Designing a nanobody against an actinomycete cupin protein

The target is an (S)-ureidoglycine aminohydrolase cupin domain-containing protein from Actinomycetes: MSFAETEAVDSDRIQWPAFVAVPQAKVLSGAPETSTHVLRDTPKAQMGLWRVTPGAFSTDHAGYVEFVHIIGGSGRLVSEHGAVTELRSGSTALLPEGWRGRWEIDATLTKSFTIIRD

The starting binder is a 123-residue nanobody: EVQLVESGGGVVQPGGSLRLSCAASGFTFSLYAMYWYRQAAGIERELIAAISSDGGTEYVDSVKGRFTISRDNSENTMYLQMNSLRAEDTGLYYCARRGLDHGFYDGKKIFIWGQGTLVTVSS

Predicted starting complex, target first:
């Protein structure tokens, strides 16, 4: 039997997994790397913390929506249609299903995230 | 490198049982949902069962009540207990883990697969 208990982390106190390079095909500039600390993974959703080092890369959110809160760092989202969303500590954003665009990271950015799959 | 290795397939008569295993390595197994898919000849792989990182389970209707998915996080192993097997359960059984969905891959198709283990249900 599993028990339902609070799972809590502080992003500045966890052991982050080793950084992994953003896939080369997605890199637009620099050499960004990511690390993900998963709290929960289910067929419908994944939740956790993620961080990325400076650089730019493209993403395609086909098949899911992503809700993010920026804990630290800075950068921006640029949609495929050119809309710019600045990201900084305290920013909250929803990337709707099918969103395409790029992330431009100025200072190592940490987010909490929830991905909901269709 | 992430590796998933299935075992336990074989030939069984209708009404029989088999237990499949999936040995996982190269990642922190306990943090990820795990999946069993099957593929009959000439059709696409179909999801049959899933188990969340916290042990919650889901099944497709055709196997519900007959199949039980489970995991042993201390052994990095997922299982599929298959009871009351039918001819239509014949196929290649795959374990899978979903890739990370931070927008780097085509969302619905991001899975890491094992090589499969064959289950044949015949008289």
């Amino acid at each position: 039997m599993s028990f339902a208990e609070t799972e809590a982390v502080d992003s500045d106190r966890i052991q982050w997994p080793a950084f992994v390079a953003v896939p080369q095909a997605k890199v637009l500039s620099g050499a960004p790397e990511t690390s993900t600390h998963v709290l929960r993974d289910t067929p419908k959703a994944q939740m956790g913390l993620w961080r990325v080092t400076p650089g730019a890369f493209s993403t395609d959110h086909a098949g899911y929506v992503e809700f993010v809160h920026i804990i630290g760092g800075s950068g921006r989202l640029v949609s495929e249609h050119g809309a710019v969303t600045e990201l900084r500590s305290g920013s909250t954003a929803l990337l709707p299903e099918g969103w395409r665009g790029r992330w431009e990271i100025d200072a190592t950015l940490t987010k909490s995230f929830t991905i909901i799959r269709d | 490198e992430v590796q998933l290795v299935e075992s336990g397939g074989g030939v069984v008569q209708p009404g029989g049982s088999l237990r499949l295993s999936c040995a996982a390595s190269g990642f922190t197994f306990s943090l990820y949902a795990m999946y069993w898919y099957r593929q009959a000849a000439g059709i696409e792989r179909e999801l049959i069962a899933a188990i969340s990182s916290d042990g919650g389970t889901e099944y497709v209707d055709s196997v519900k009540g007959r199949f039980t998915i489970s995991r042993d996080n201390s052994e990095n192993t997922m299982y599929l207990q298959m009871n009351s097997l039918r001819a239509e359960d014949t196929g290649l059984y795959y374990c899978a883990r979903r890739g990370l969905d931070h927008g780097f891959y085509d969302g619905k198709k991001i899975f890491i697969w094992g090589q499969g283990t064959l289950v044949t249900v015949s008289s």

Numbering is sequential along each chain, with no antibody scheme. At the outset, the binder's CDR1 and CDR2 loops meet a target strand and the adjoining loop, from Arg40 to Pro43. CDR3 covers a mixed surface that includes target Pro23, Tyr64, Phe113 and Arg117. However plausible they look, all structures and binding effects here are computed, not measured. Each step mutates the template, meaning the best design so far.

Problem: With A33H + F104L + G107W, is binding tightened or loosened?

Solution: Greatly loosened, by the look of the prediction, so the starting design remains the template. Binder Ala33 lies against target Asp41 and Thr42, while binder Phe104 nestles among target residues including Val22, Pro23 and Phe57. Binder Gly107 only grazes target Ala62. Crowding by histidine or tryptophan is conceivable, but the variant cannot be placed reliably, and no single mutation can be blamed.

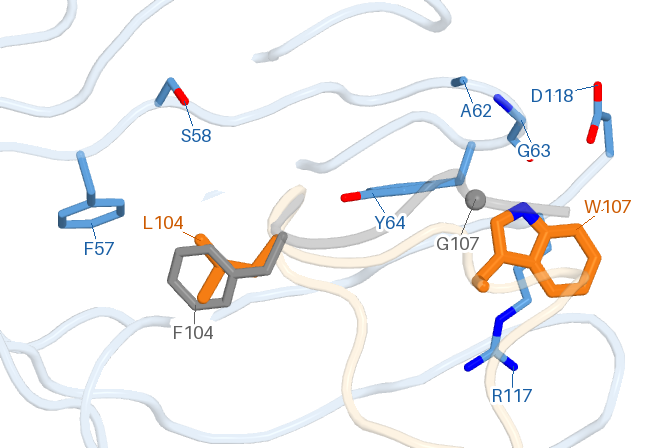
F104L and G107W near target Phe57, Ala62 and Tyr64, with old side chains gray, new ones orange and target residues blue. The close-ups each come from a single predicted structure, whose polar contacts are dashed; a bond that most other predictions lack is treated as absent in the text.

Problem: How would you describe the impact of S53D on binding?

Solution: Negligible, the model suggests, and the template stands. Binder Ser53 hydrogen-bonds to the backbone of target Asp41. Aspartate preserves that bonding and adds a salt bridge to target Arg40. That arginine already pairs with binder Asp54, which may limit the value of another acid.

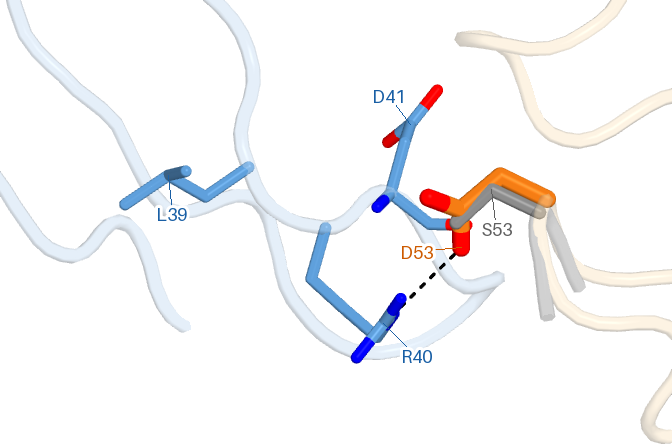
S53D beside target Leu39, Arg40 and Asp41.

Problem: Would D54G + L100F + D106L be a gain or a loss for binding?

Solution: A predicted loss, so none is kept. Glycine at binder position 54 gives up the salt bridge and packing with target Arg40. The new hydrophobic side chains offer little in return: Phe100 finds no lasting partner, and Leu106 just brushes target Lys26. The missing bridge is a plausible cause, though this step does not isolate it.

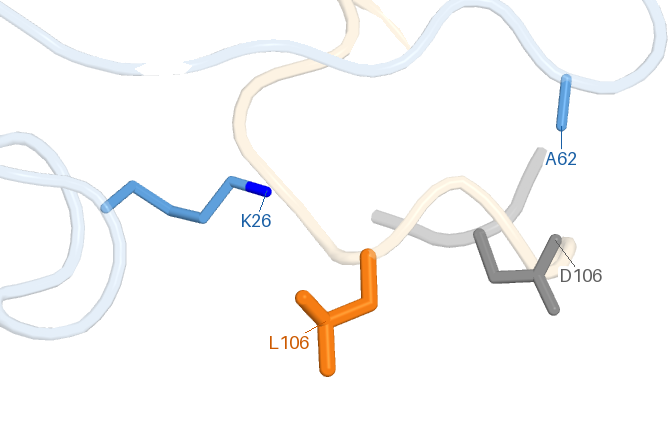
D106L with target Lys26 and Ala62.

Problem: Does the S52Y variant still hold onto the target as well as before?

Solution: No, it is predicted to hold on far less well and is dropped. The binder's small Ser52 fits against target Thr42, whereas tyrosine rests on target Pro43. Meanwhile, binder Ala33 loses its packing against target Asp41 and Thr42, and binder Tyr35 parts from Pro43. The bulky ring seems to wedge open a close-fitting patch.

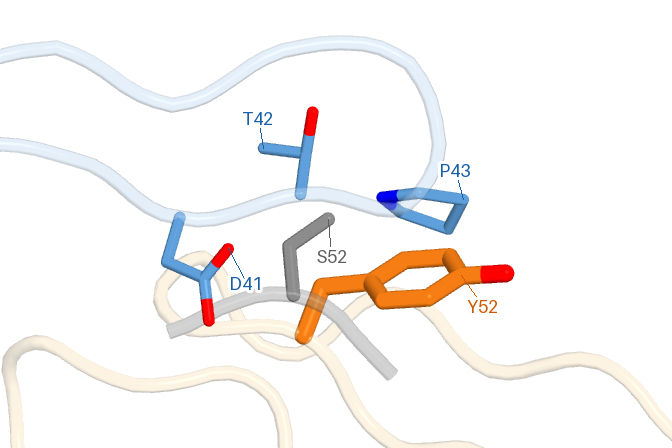
S52Y alongside target Asp41, Thr42 and Pro43.

Problem: So if we introduce K108H, does binding go down?

Solution: No, predicted binding holds about steady, and the template keeps its lysine. Binder Lys108 touches target Gly63 and forms a salt bridge with target Asp118. The shorter, mostly neutral histidine sustains neither contact. This bridge apparently adds little, as is common for charge pairs exposed to water.

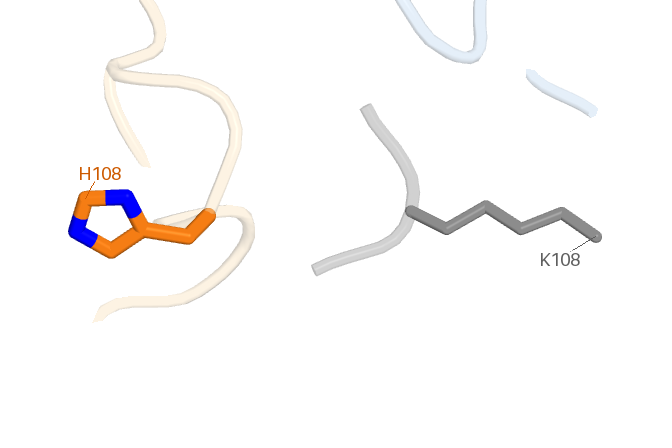
K108H, with the old binder laid onto the new pose and no target residue near enough to draw.

Problem: Rate D54M + Y105N + K108T: helps, hurts, or neutral?

Solution: Hurts badly in the model, leaving the template as it is. The mutations remove the charges that pair binder Asp54 with target Arg40 and binder Lys108 with target Asp118, plus the Tyr105 ring that leans on target Pro23. No dependable binding arrangement emerges. Since the lysine looks dispensable in the previous step, suspicion falls more on positions 54 and 105.

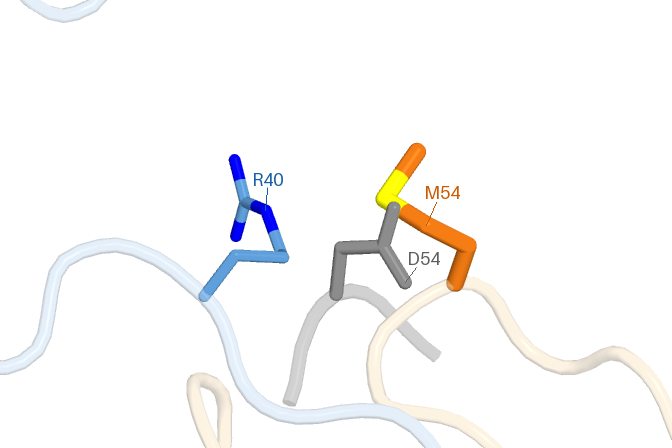
D54M next to target Arg40.

Problem: With L100H, is binding tightened or loosened?

Solution: Seemingly neither, as computed, and the template retains leucine. Neither side chain at binder position 100 stays in contact with the target, which may be why a more polar residue makes so little difference.

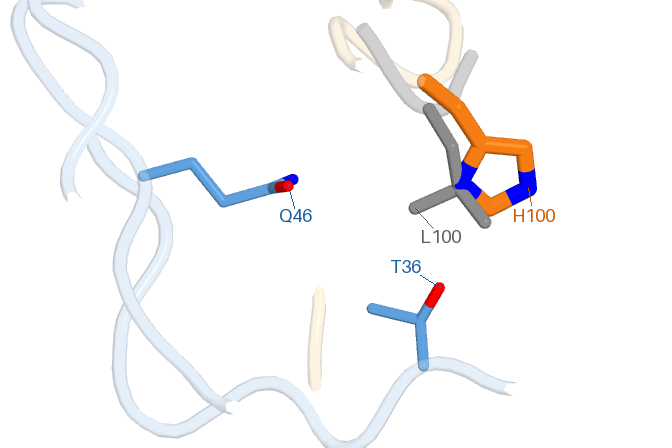
L100H with target Thr36 and Gln46.

Problem: How would you describe the impact of A33Y + Y35L + D101I?

Solution: Strongly negative, according to the prediction, so all are discarded. Tyrosine brings bulk to the snug site of binder Ala33, and leucine replaces the ring resting on target Pro43. Isoleucine cannot reproduce the salt bridge from binder Asp101 to target Arg117. Any of these could matter, and the modelled complex is too uncertain to separate them.

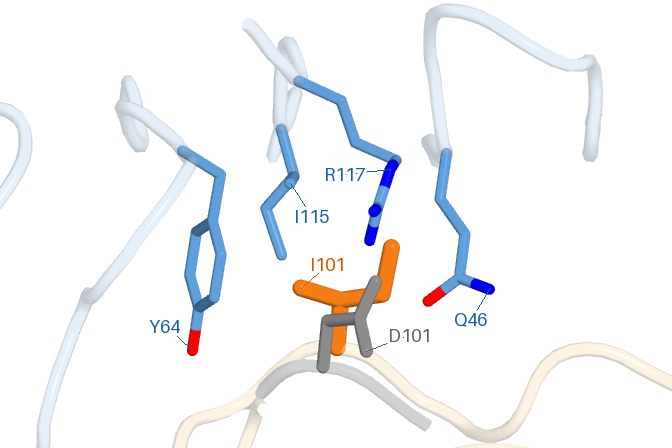
D101I among target Gln46, Tyr64, Ile115 and Arg117.

Problem: Would F104Y be a gain or a loss for binding?

Solution: Neither one is expected, so the template is unchanged. Binder Tyr104 occupies much the same pocket as phenylalanine, against target Val22, Pro23, Lys26 and Phe57. It gains a hydrogen bond to target Thr34 but loses touch with target Thr59. The new bond may merely repay the cost of taking a hydroxyl out of water.

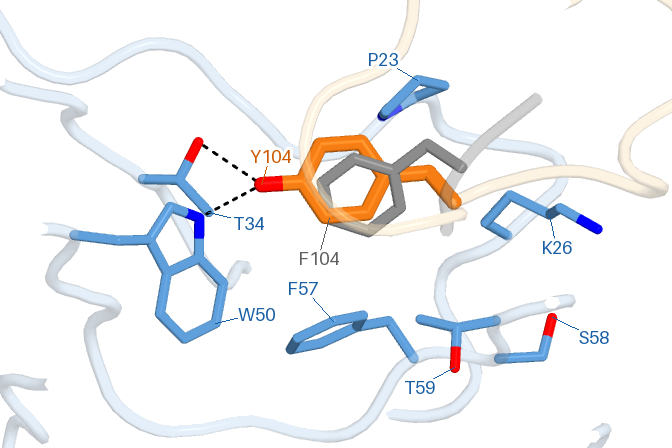
F104Y amid target Pro23, Lys26, Thr34, Phe57 and Thr59.

Problem: Does the D106Q variant hold onto the target as well as before?

Solution: Yes, about as well in the model, and it is not adopted. Binder Asp106 skims target Ala62, and the longer, neutral glutamine settles against it. Contact with so small a side chain probably offers little.

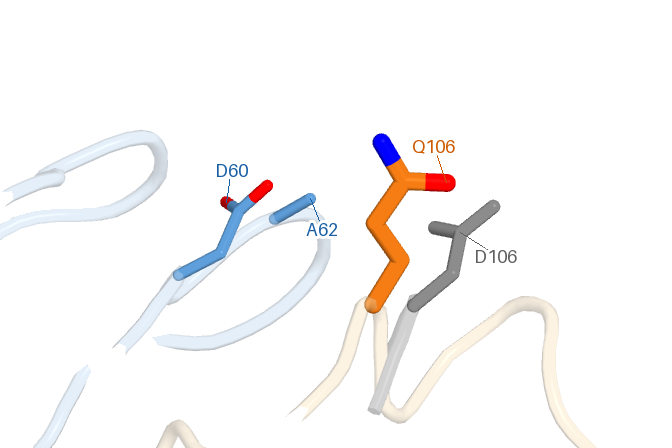
D106Q near target Asp60 and Ala62.

Problem: If we introduce L31H, does binding go down?

Solution: No, predicted binding goes up, and this variant becomes the template. Binder Leu31 hardly reaches target Val38 and Asp41. Histidine packs against Val38 and hydrogen-bonds to its backbone, while binder Tyr32 also comes to rest on that valine. A polar ring can satisfy an exposed backbone group on a strand as leucine's side chain cannot, which likely explains the gain.

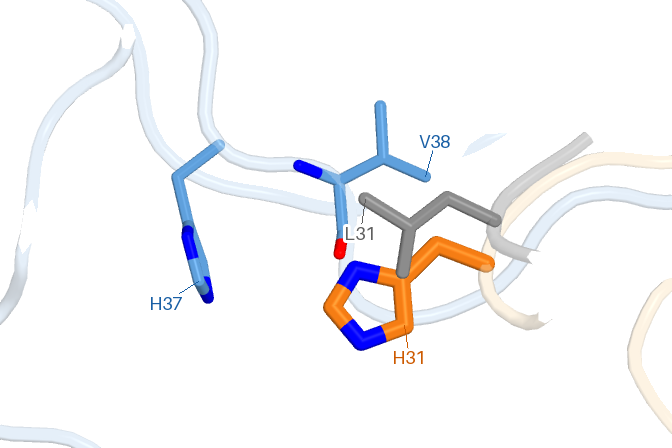
L31H beside target His37 and Val38.

Problem: Rate S53D + F104Y + D106E: helps, hurts, or neutral?

Solution: Helps, the prediction says, and all three join His31 in the template. Binder Asp53 adds a salt bridge to target Arg40. Binder Tyr104 leaves the phenylalanine's pocket to lie against target Gly63 and Tyr64. Binder Asp106 sits near the like-charged target Asp60 in the outgoing template, whereas glutamate only grazes Asp60 and Lys26, perhaps easing repulsion. S53D and F104Y each look neutral in the starting design, so the gain could come from Glu106, from the combination, or from the presence of His31.

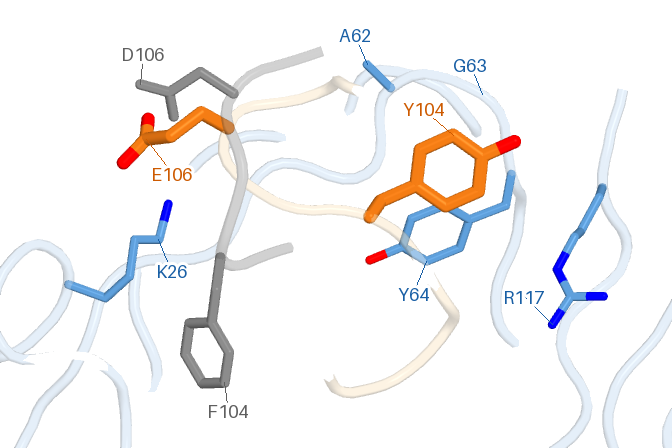
F104Y and D106E near target Lys26, Gly63 and Tyr64, with the old binder laid onto the new pose.

Problem: With H31L, is binding tightened or loosened?

Solution: Sharply loosened, as modelled, so histidine stays. Leucine at binder position 31 forfeits the hydrogen bond to the backbone of target Val38 and makes only glancing contact. Binder Tyr104 picks up a hydrogen bond to target Thr34, evidently without making up the difference. This lone reversal supports His31 as an anchor.

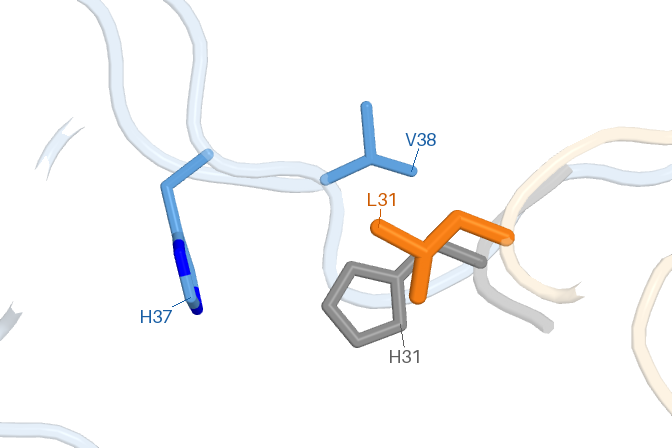
H31L beside target His37 and Val38.

Problem: How would you describe the impact of H31L + H102P + I110A?

Solution: Negative, going by the prediction, and the template stands. Binder Leu31 touches target Val38 but lacks the hydrogen bond. Binder His102 lies against target Tyr64, Phe113 and Ile115, whereas proline meets target Thr36, Trp50 and Phe113, with a backbone hydrogen bond to target Lys111. Binder position 110 has no stable contact either way. The loss is milder than with H31L alone, so new contacts, including binder Asp101 bonding to target Thr34, may partly compensate.

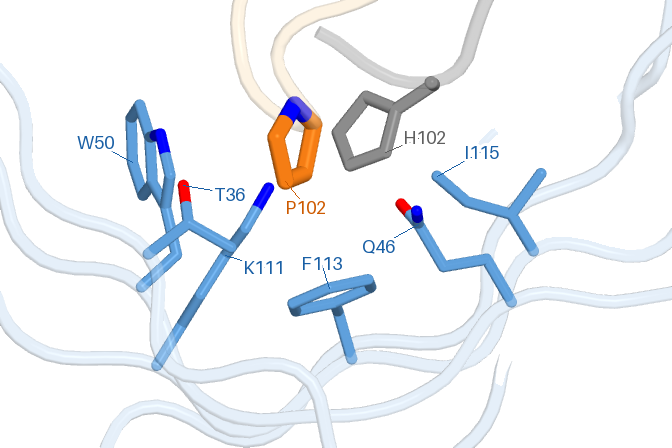
H102P among target Thr36, Trp50, Lys111 and Phe113, with the old binder laid onto the new pose.

Problem: Would H31L + H102P + Y104F be a gain or a loss?

Solution: A large predicted loss, and none is kept. The hydrogen bond to target Val38 disappears again. Binder Pro102 now touches target Tyr64 and Ile115 but misses Phe113. Binder Phe104 returns to its original pocket, and binder Tyr105 loses its packing against target Pro23. H31L alone causes a large drop too, so the share of the other mutations is unclear.

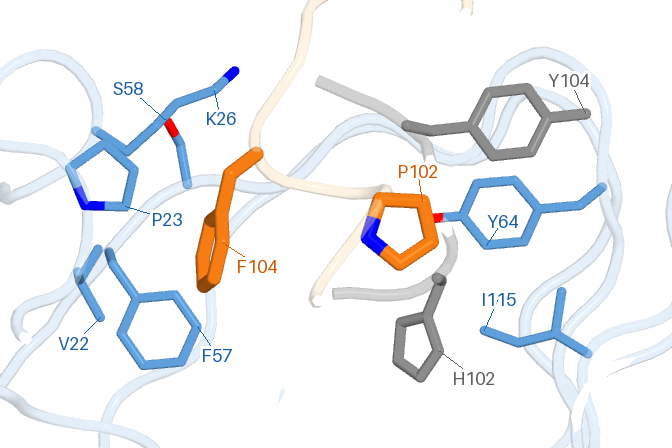
Y104F and H102P near target Pro23, Phe57, Tyr64 and Ile115, with the old binder laid onto the new pose.

The best design overall carries L31H + S53D + F104Y + D106E and is predicted to bind far better than the start: EVQLVESGGGVVQPGGSLRLSCAASGFTFSHYAMYWYRQAAGIERELIAAISDDGGTEYVDSVKGRFTISRDNSENTMYLQMNSLRAEDTGLYYCARRGLDHGYYEGKKIFIWGQGTLVTVSS

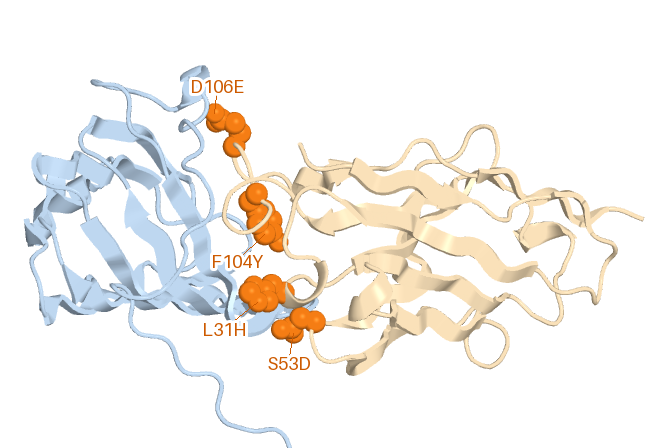
The whole final complex, with the target pale blue, the binder pale orange and the side chains that differ from the start as orange spheres.

Against this target, the predictions most clearly favor histidine at binder position 31, where it both packs against target Val38 and bonds to its backbone. They also favor keeping binder Ser52 small beside target Thr42, and perhaps Ala33 too, with binder Tyr35 resting on target Pro43. Acidic side chains at binder positions 53 and 54 appear to suit target Arg40, although Asp53 alone brings no clear gain.

In CDR3, the favored design uses rings: binder His102 against target Tyr64, Phe113 and Ile115, binder Tyr104 against target Gly63 and Tyr64, and binder Tyr105 against target Pro23 and Lys26. This loop's contacts shift between variants, so their individual worth is less certain. Binder positions 100, 106 and 108 tolerate the single mutations tried. The predictions argue against leucine at 31 and a bulky ring at 52 and, more tentatively, against enlarging Ala33 or removing the acid at 54.